# Shaping a minibinder against a bacterial RNase H type-1 domain

An arginine projects from a loop of the target, a bacterial RNase H type-1 domain-containing protein, placing a positive charge beside a cluster of acidic side chains. The same site offers a glycine-rich strand and a patch of tryptophans and lysines.

Target sequence: MTRELVVEADGGSRGNPGPAAGGAVVIDPASGEVLAEVGVWVGVATNNVAEYSGMLAGVRRALEIEPNAHLTVRMDSKLVVEQMMGRWKIKHPAMAELAHEARLLLTGTPVRFEWVPRLQNSRADKCANDAMDARASFSR

The binder has 94 residues and meets this site mainly through its second helix, with further contacts from its first helix and first strand.

Starting binder sequence: VPDEVVLRWDVELQLGGGRSLPVTVDVVGNGIVTVRVEKDGEAKSQTFNPREPGAEVKVAALVREHLPDEPDEVLWMVIDNAQEAFDQWRRQNQ

In silico complex, binder last:
Amino acid sequence: MTRELVVEADGGSRGNPGPAAGGAVVIDPASGEVLAEVGVWVGVATNNVAEYSGMLAGVRRALEIEPNAHLTVRMDSKLVVEQMMGRWKIKHPAMAELAHEARLLLTGTPVRFEWVPRLQNSRADKCANDAMDARASFSR
Amino acid sequence: VPDEVVLRWDVELQLGGGRSLPVTVDVVGNGIVTVRVEKDGEAKSQTFNPREPGAEVKVAALVREHLPDEPDEVLWMVIDNAQEAFDQWRRQNQ
């Protein structure tokens, strides 16, 4: 039986560039249970770098929980979703490096990226904000 | 007289091929956002309320009207920056 997991991911910054963090939650879609919350303090970065950092951290955590998972990654950044799906080119070197790392990690993992409205992504946004407030990464 | 701007992002979006797009994002005291772009020597702006459901999709269509010749990725770069500026304002005002 293949386990399905959902990753909600986001990033935030205070200025662009500015103090920035990524955030993610890992969810069991069958029960609605939140299995993990992750925050990644990035330092000074653009908001899009923060979004990629949150996505990478969420995917990593999901695969730690279930290495054979089929993943759905949900983000409120159309840019990141379209870039990870290969529909848009990644021109910014920092984003390209993070996207490459994520693709290596996802090798052999069935994954789908979905854009969602920001009102439906508030849990990941909170994780990013918590990491920015703490100026520290966390996994809980 | 417009509402007082309480947060402003001035961003030079890098579009590739040596092109850039100057963008200003203003958030006023009630959280309403105005995006201003300079295109072809002309400043164009769009105002929206990020709290409304579906605001992102509606604003994408309106920004397309202001930037008819830019690819979709440019429009969504503008929208992502506007929404993140709003998120900064919201986090500071929660």

All structures and outcomes here are computed predictions of the interface, untested by experiment. Each round makes one replacement in the working design, the best sequence so far, and is judged against it.

Round 1. Q83F replaces Gln83 in binder helix 2, which only grazes target Asp76 and Arg118. The variant's engagement with the target likely intensifies, and Q83F enters the working design. Phe83 rests against target Arg118, which also gains a salt bridge to binder Glu84 and is no longer close to binder Arg90, although Glu84 now lies near target Asp10. The ring probably gives the arginine a broad surface to settle on.

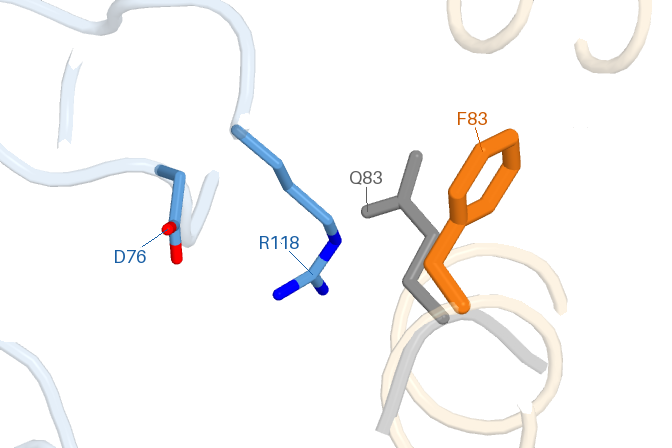
Q83F beside target Asp76 and Arg118, with the old side chain in gray, the new one in orange and target residues in blue. In every panel, a dashed line is a polar contact in that particular model; the discussion ignores those that don't recur across predictions.

Round 2. E84A shortens Glu84 in binder helix 2. On the target, this glutamate pairs with Arg118, hydrogen-bonds to the Ser13 backbone, touches Asn47 and lies near Asp10 and Glu51. The predicted effect on binding is an improvement, and E84A is carried forward. Ala84 keeps only the Asn47 contact, while binder Arg91 trades its hydrogen bond to target Asn129 for contact with Met132. Removing a negative charge from acidic surroundings appears to outweigh the polar bonds lost.

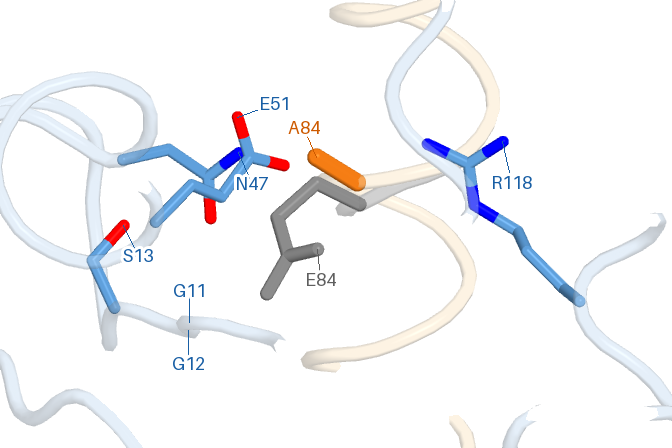
E84A with target Gly11, Gly12, Ser13, Asn47, Glu51 and Arg118.

Round 3. D80H changes Asp80 in binder helix 2, which sits against target Ser77 and hydrogen-bonds to it. The resulting complex is likely far looser than with the working design, so Asp80 stays. The variant cannot be placed reliably on the target, leaving its contacts unknown. A histidine ring may fit poorly where a short carboxylate made a hydrogen bond.

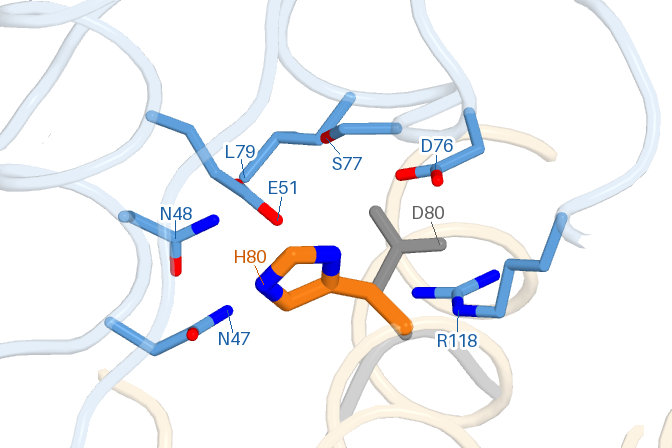
D80H, superimposed on the earlier design's pose, with target residues including Glu51, Asp76, Ser77 and Leu79.

Round 4. R91K alters Arg91 in binder helix 2, which forms a salt bridge with target Asp125 and lies along Asn129 and Met132. With this replacement, binding would probably be severely compromised, and Arg91 is retained. No dependable arrangement of the complex emerges. Since lysine is also positive, the reach and flat guanidinium group of arginine seem to matter beyond its charge.

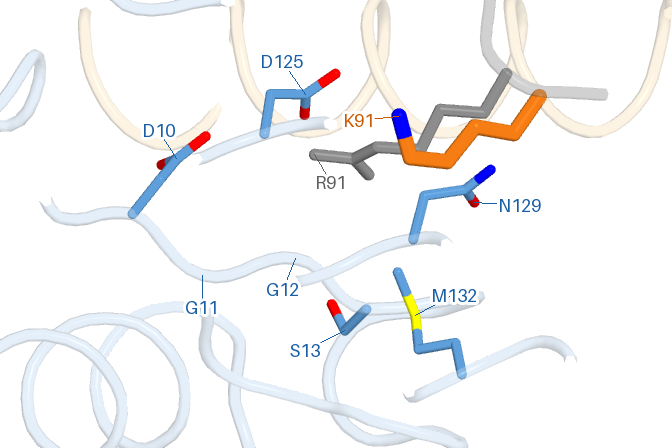
R91K, overlaid on the earlier design's pose, with target residues including Asp125, Asn129 and Met132.

Round 5. E73V replaces Glu73 in binder helix 2, which leans on target Trp88 and pairs with Lys91. The sequence containing E73V is predicted to bind about as tightly as before, and the working design is unchanged. Val73 keeps the Trp88 contact without the salt bridge, and binder Ala84 leaves target Asn47. Valine's compact, branched surface may compensate for the missing charge pair in this setting.

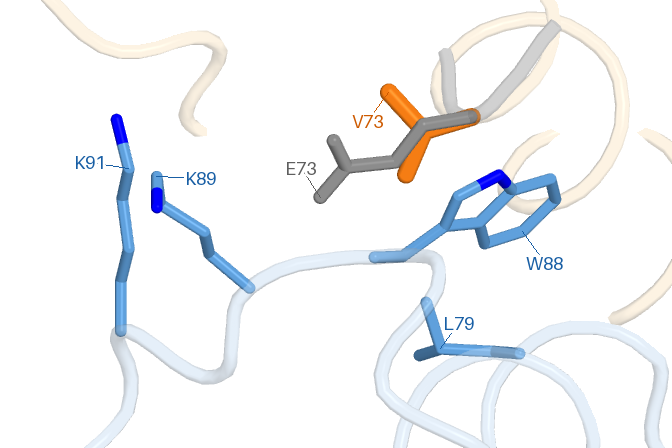
E73V with target Leu79, Trp88, Lys89 and Lys91.

Round 6. G16D adds a side chain at Gly16 in binder strand 1, which just brushes target Lys91. Engagement with the target likely strengthens, and G16D joins the working design. Asp16 forms a salt bridge with Lys91, and binder Asp80 gains a hydrogen bond to the target Lys78 backbone. The new charge pair plausibly more than repays the loss of binder Leu15's backbone bond to Lys91 and of binder Ala84's contact with target Asn47.

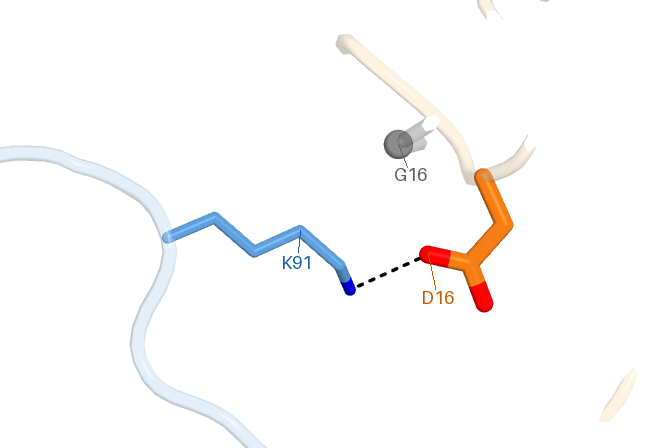
G16D beside target Lys91.

Round 7. E73S puts serine in place of binder Glu73, still in contact with target Trp88 and Lys91. The computed effect on binding is a large reduction, so Glu73 remains. Ser73 touches Trp88, but the salt bridge disappears, as does the bond from binder Asp80 to target Lys78. Serine may offer too little surface to compensate as valine could, although valine was tried before Asp16 entered the binder.

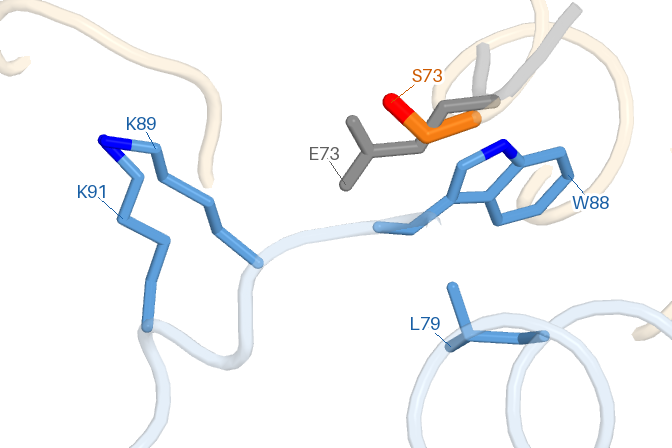
E73S with target Leu79, Trp88, Lys89 and Lys91.

Round 8. W76Y exchanges Trp76 in binder helix 2, which nestles among target Lys78, Trp88 and Trp115. The complex is likely looser, and Trp76 is kept. Tyr76 meets Lys78 and Trp88 but misses Trp115, and binder Glu56 lets go of target Trp115, Pro117 and Arg118. Binder Asp80 gains a hydrogen bond to target Asn48 but nears the like-charged Glu51, while binder Ala84 regains target Asn47. The smaller ring apparently cannot span the whole patch.

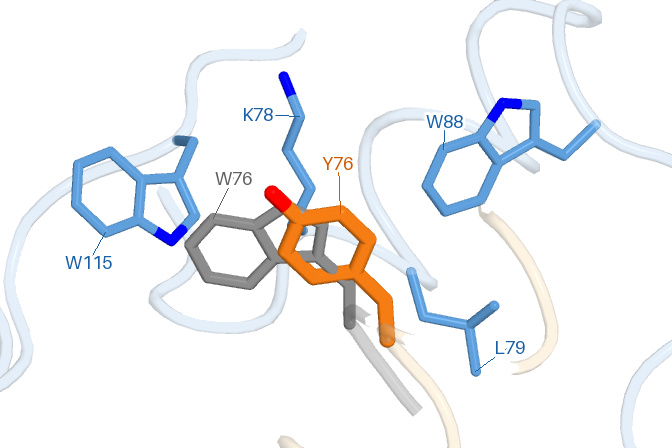
W76Y with target Lys78, Leu79, Trp88 and Trp115.

Round 9. E56S shortens Glu56 in binder helix 1, which lies across target Trp115 and Pro117 and hydrogen-bonds to the Arg118 backbone. If this replacement were made, binding would probably be much weaker, so it is set aside. Ser56 has no lasting contact with the target. Binder Trp76 also loses target Trp115, and binder Asp80 loses its bonds to the target backbone at Lys78 and Leu79. Glutamate's length may steady this entire side of the interface.

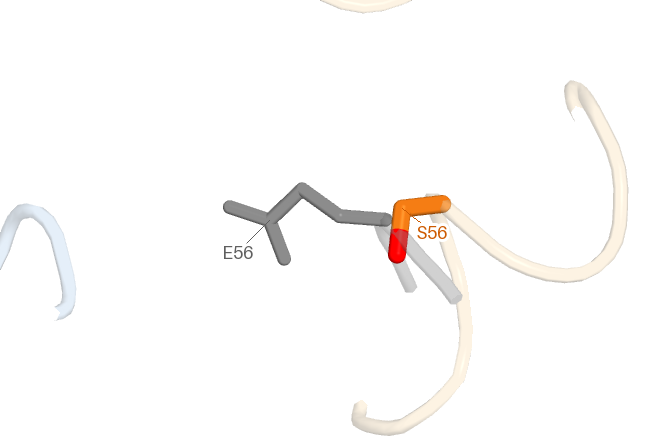
E56S, with the old binder superimposed on the new pose and no target residue near enough to draw.

Round 10. E73L places leucine at binder Glu73, the partner of target Trp88 and Lys91. This sequence is expected to bind far more loosely and is not adopted. Leu73 touches Trp88, but the salt bridge is gone and binder Glu56 loses its target contacts. Hydrophobic character alone therefore seems insufficient. The contrast with valine could reflect either shape or the presence of binder Asp16.

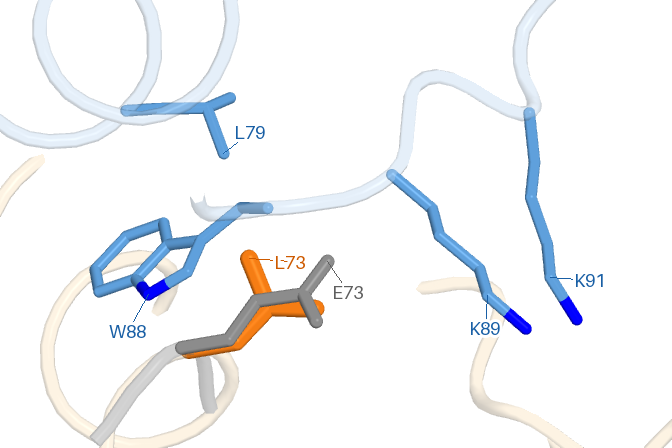
E73L with target Leu79, Trp88, Lys89 and Lys91.

Round 11. R8H changes Arg8 in binder strand 1, which makes no persistent contact with the target. The variant's engagement likely fades sharply, and Arg8 stays. His8 makes no such contact either, and target Asn47 merely swaps binder Trp9 for Ala84 as its neighbour. These small shifts do not explain so large an effect.

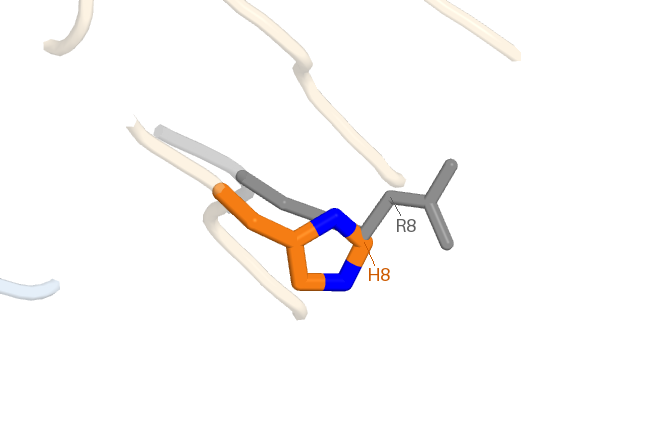
R8H, with no target residue close enough to show.

Round 12. E73N substitutes a shorter, neutral amide for binder Glu73, beside target Trp88 and Lys91. The modelled effect on binding is a steep reduction, and the working design keeps Glu73. Asn73 retains Trp88 without the salt bridge, and binder Glu56 detaches from the target. With Asp16 in the binder, glutamate's combination of length and charge appears hard to replace.

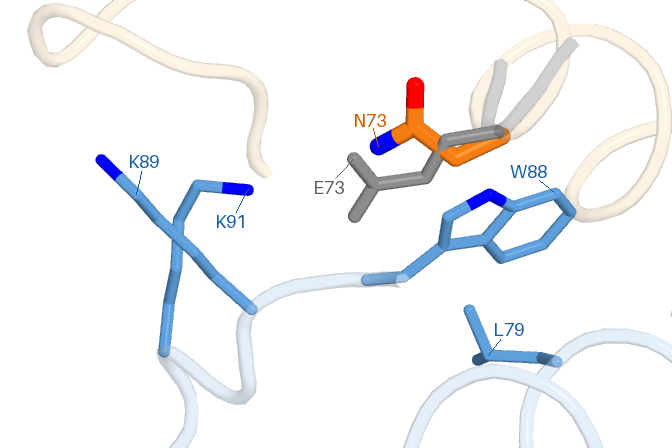
E73N with target Leu79, Trp88, Lys89 and Lys91.

Round 13. W76F puts phenylalanine at binder Trp76, among target Lys78, Trp88 and Trp115. The complex is likely much looser, so Trp76 remains. Like tyrosine, Phe76 keeps Lys78 and Trp88 but misses Trp115, and binder Glu56 loses its hold. Binder Asp80 approaches target Glu51, and binder Asp16 settles against target Lys91. Both variants suggest a need for the large indole ring, and tyrosine's milder loss might reflect the extra contacts it allowed with target Asn47 and Asn48.

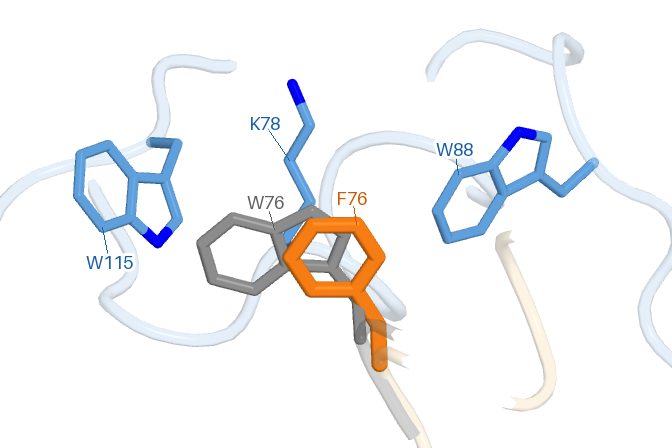
W76F with target Lys78, Trp88 and Trp115.

Round 14. R91Y introduces an aromatic ring at binder Arg91, which pairs with target Asp125 and touches Asn129 and Met132. Binding would probably be greatly impaired, and the replacement is dropped. The variant's position on the target is too uncertain to assign contacts. Together with the lysine result, this suggests that both the charge and the shape of arginine count.

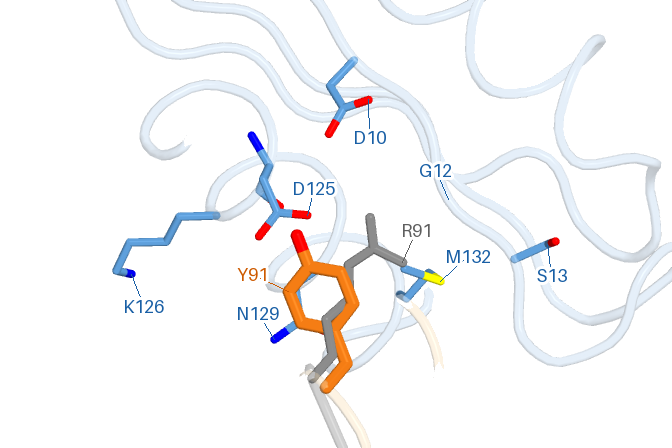
R91Y, overlaid on the earlier design's pose, with target residues including Asp125, Lys126, Asn129 and Met132.

Round 15. D72M replaces Asp72 in binder helix 2, now only in glancing contact with target Trp88. The sequence is predicted to bind far more loosely, and Asp72 is retained. Met72 also just skims Trp88, while binder Glu56 loses target Trp115, Pro117 and Arg118. The local contacts offer no explanation, so the effect may be indirect.

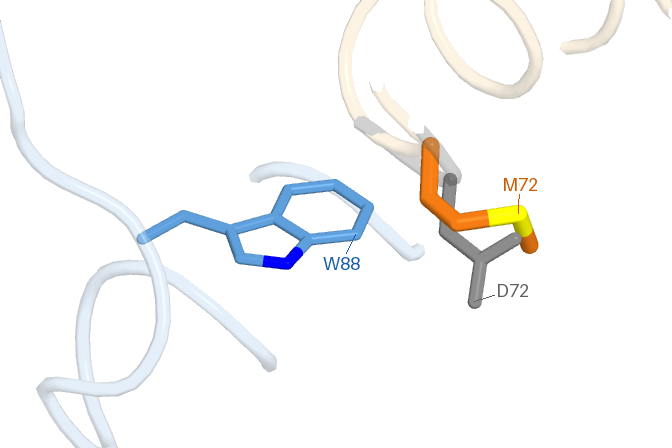
D72M beside target Trp88.

Round 16. Q92W enlarges Gln92 in binder helix 2, which lightly touches target Arg14. Engagement with the target likely weakens greatly, so Gln92 stays. Trp92 finds no stable partner on the target, and the contacts of binder Glu56 again vanish. The added bulk might alter how the binder sits, but the link is unclear.

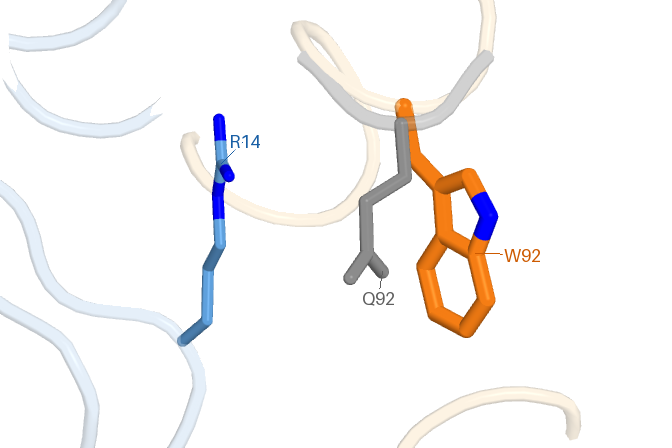
Q92W beside target Arg14.

Round 17. D80G removes the side chain of binder Asp80, which now hydrogen-bonds to the target backbone at Lys78 and Leu79, while its own backbone bonds to target Arg118. The predicted effect on binding is a large reduction, and Asp80 is kept. As with histidine, no trustworthy placement is found. Both results point to a need for the short carboxylate, and glycine may also loosen the helix.

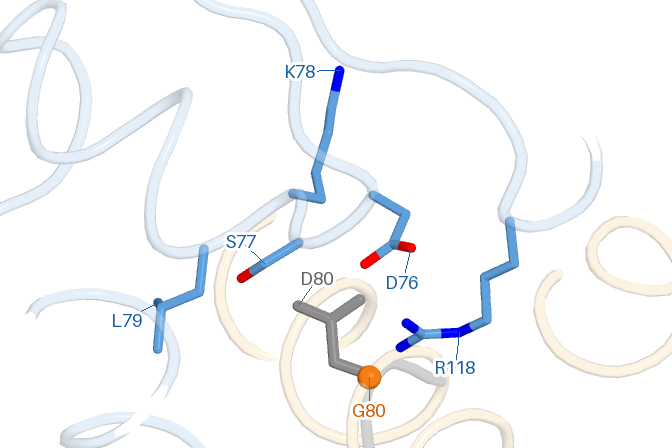
D80G, superimposed on the earlier design's pose, with target Asp76, Ser77, Lys78, Leu79 and Arg118.

The best design of the series carries Q83F+E84A+G16D. It is predicted to bind far better than the starting sequence, and its interface is modelled with confidence.

Final binder sequence: VPDEVVLRWDVELQLDGGRSLPVTVDVVGNGIVTVRVEKDGEAKSQTFNPREPGAEVKVAALVREHLPDEPDEVLWMVIDNAFAAFDQWRRQNQ

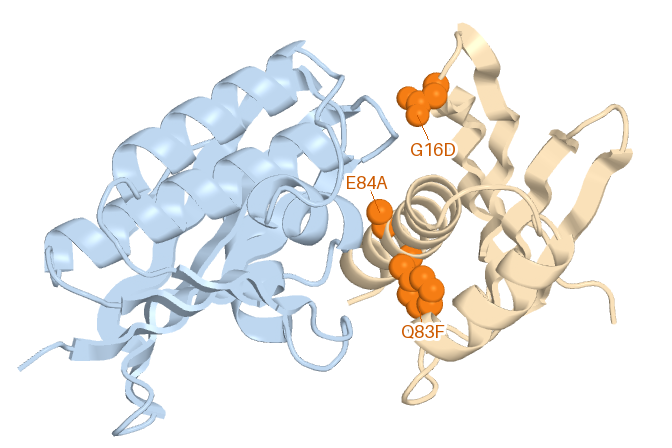
The final complex, with the target in pale blue, the binder in pale orange and the side chains that differ from the start as orange spheres.

Against this target, the predictions favor a binder helix with tryptophan at 76 to span target Lys78, Trp88 and Trp115, and aspartate at 80 to bond to the target backbone at Lys78 and Leu79. Farther along, they favor phenylalanine at 83 against target Arg118, a small neutral residue at 84 near the acidic cluster, and arginine at 91 to meet target Asp125, Asn129 and Met132. Binder Asp16 and Glu73 suit target Lys91, although valine at 73 is tolerated in a design lacking Asp16. A long glutamate at binder position 56 reaches target Trp115, Pro117 and Arg118, contacts that vanish in many of the lower-ranked variants.

The predictions disfavor glutamate at binder position 84, smaller rings at 76, histidine or glycine at 80, lysine or tyrosine at 91, serine at 56, and serine, leucine or asparagine at 73. They also caution against treating peripheral residues as free to change: binder Arg8, Asp72 and Gln92 make little or no contact with the target, yet the replacement tried at each carries a large predicted cost.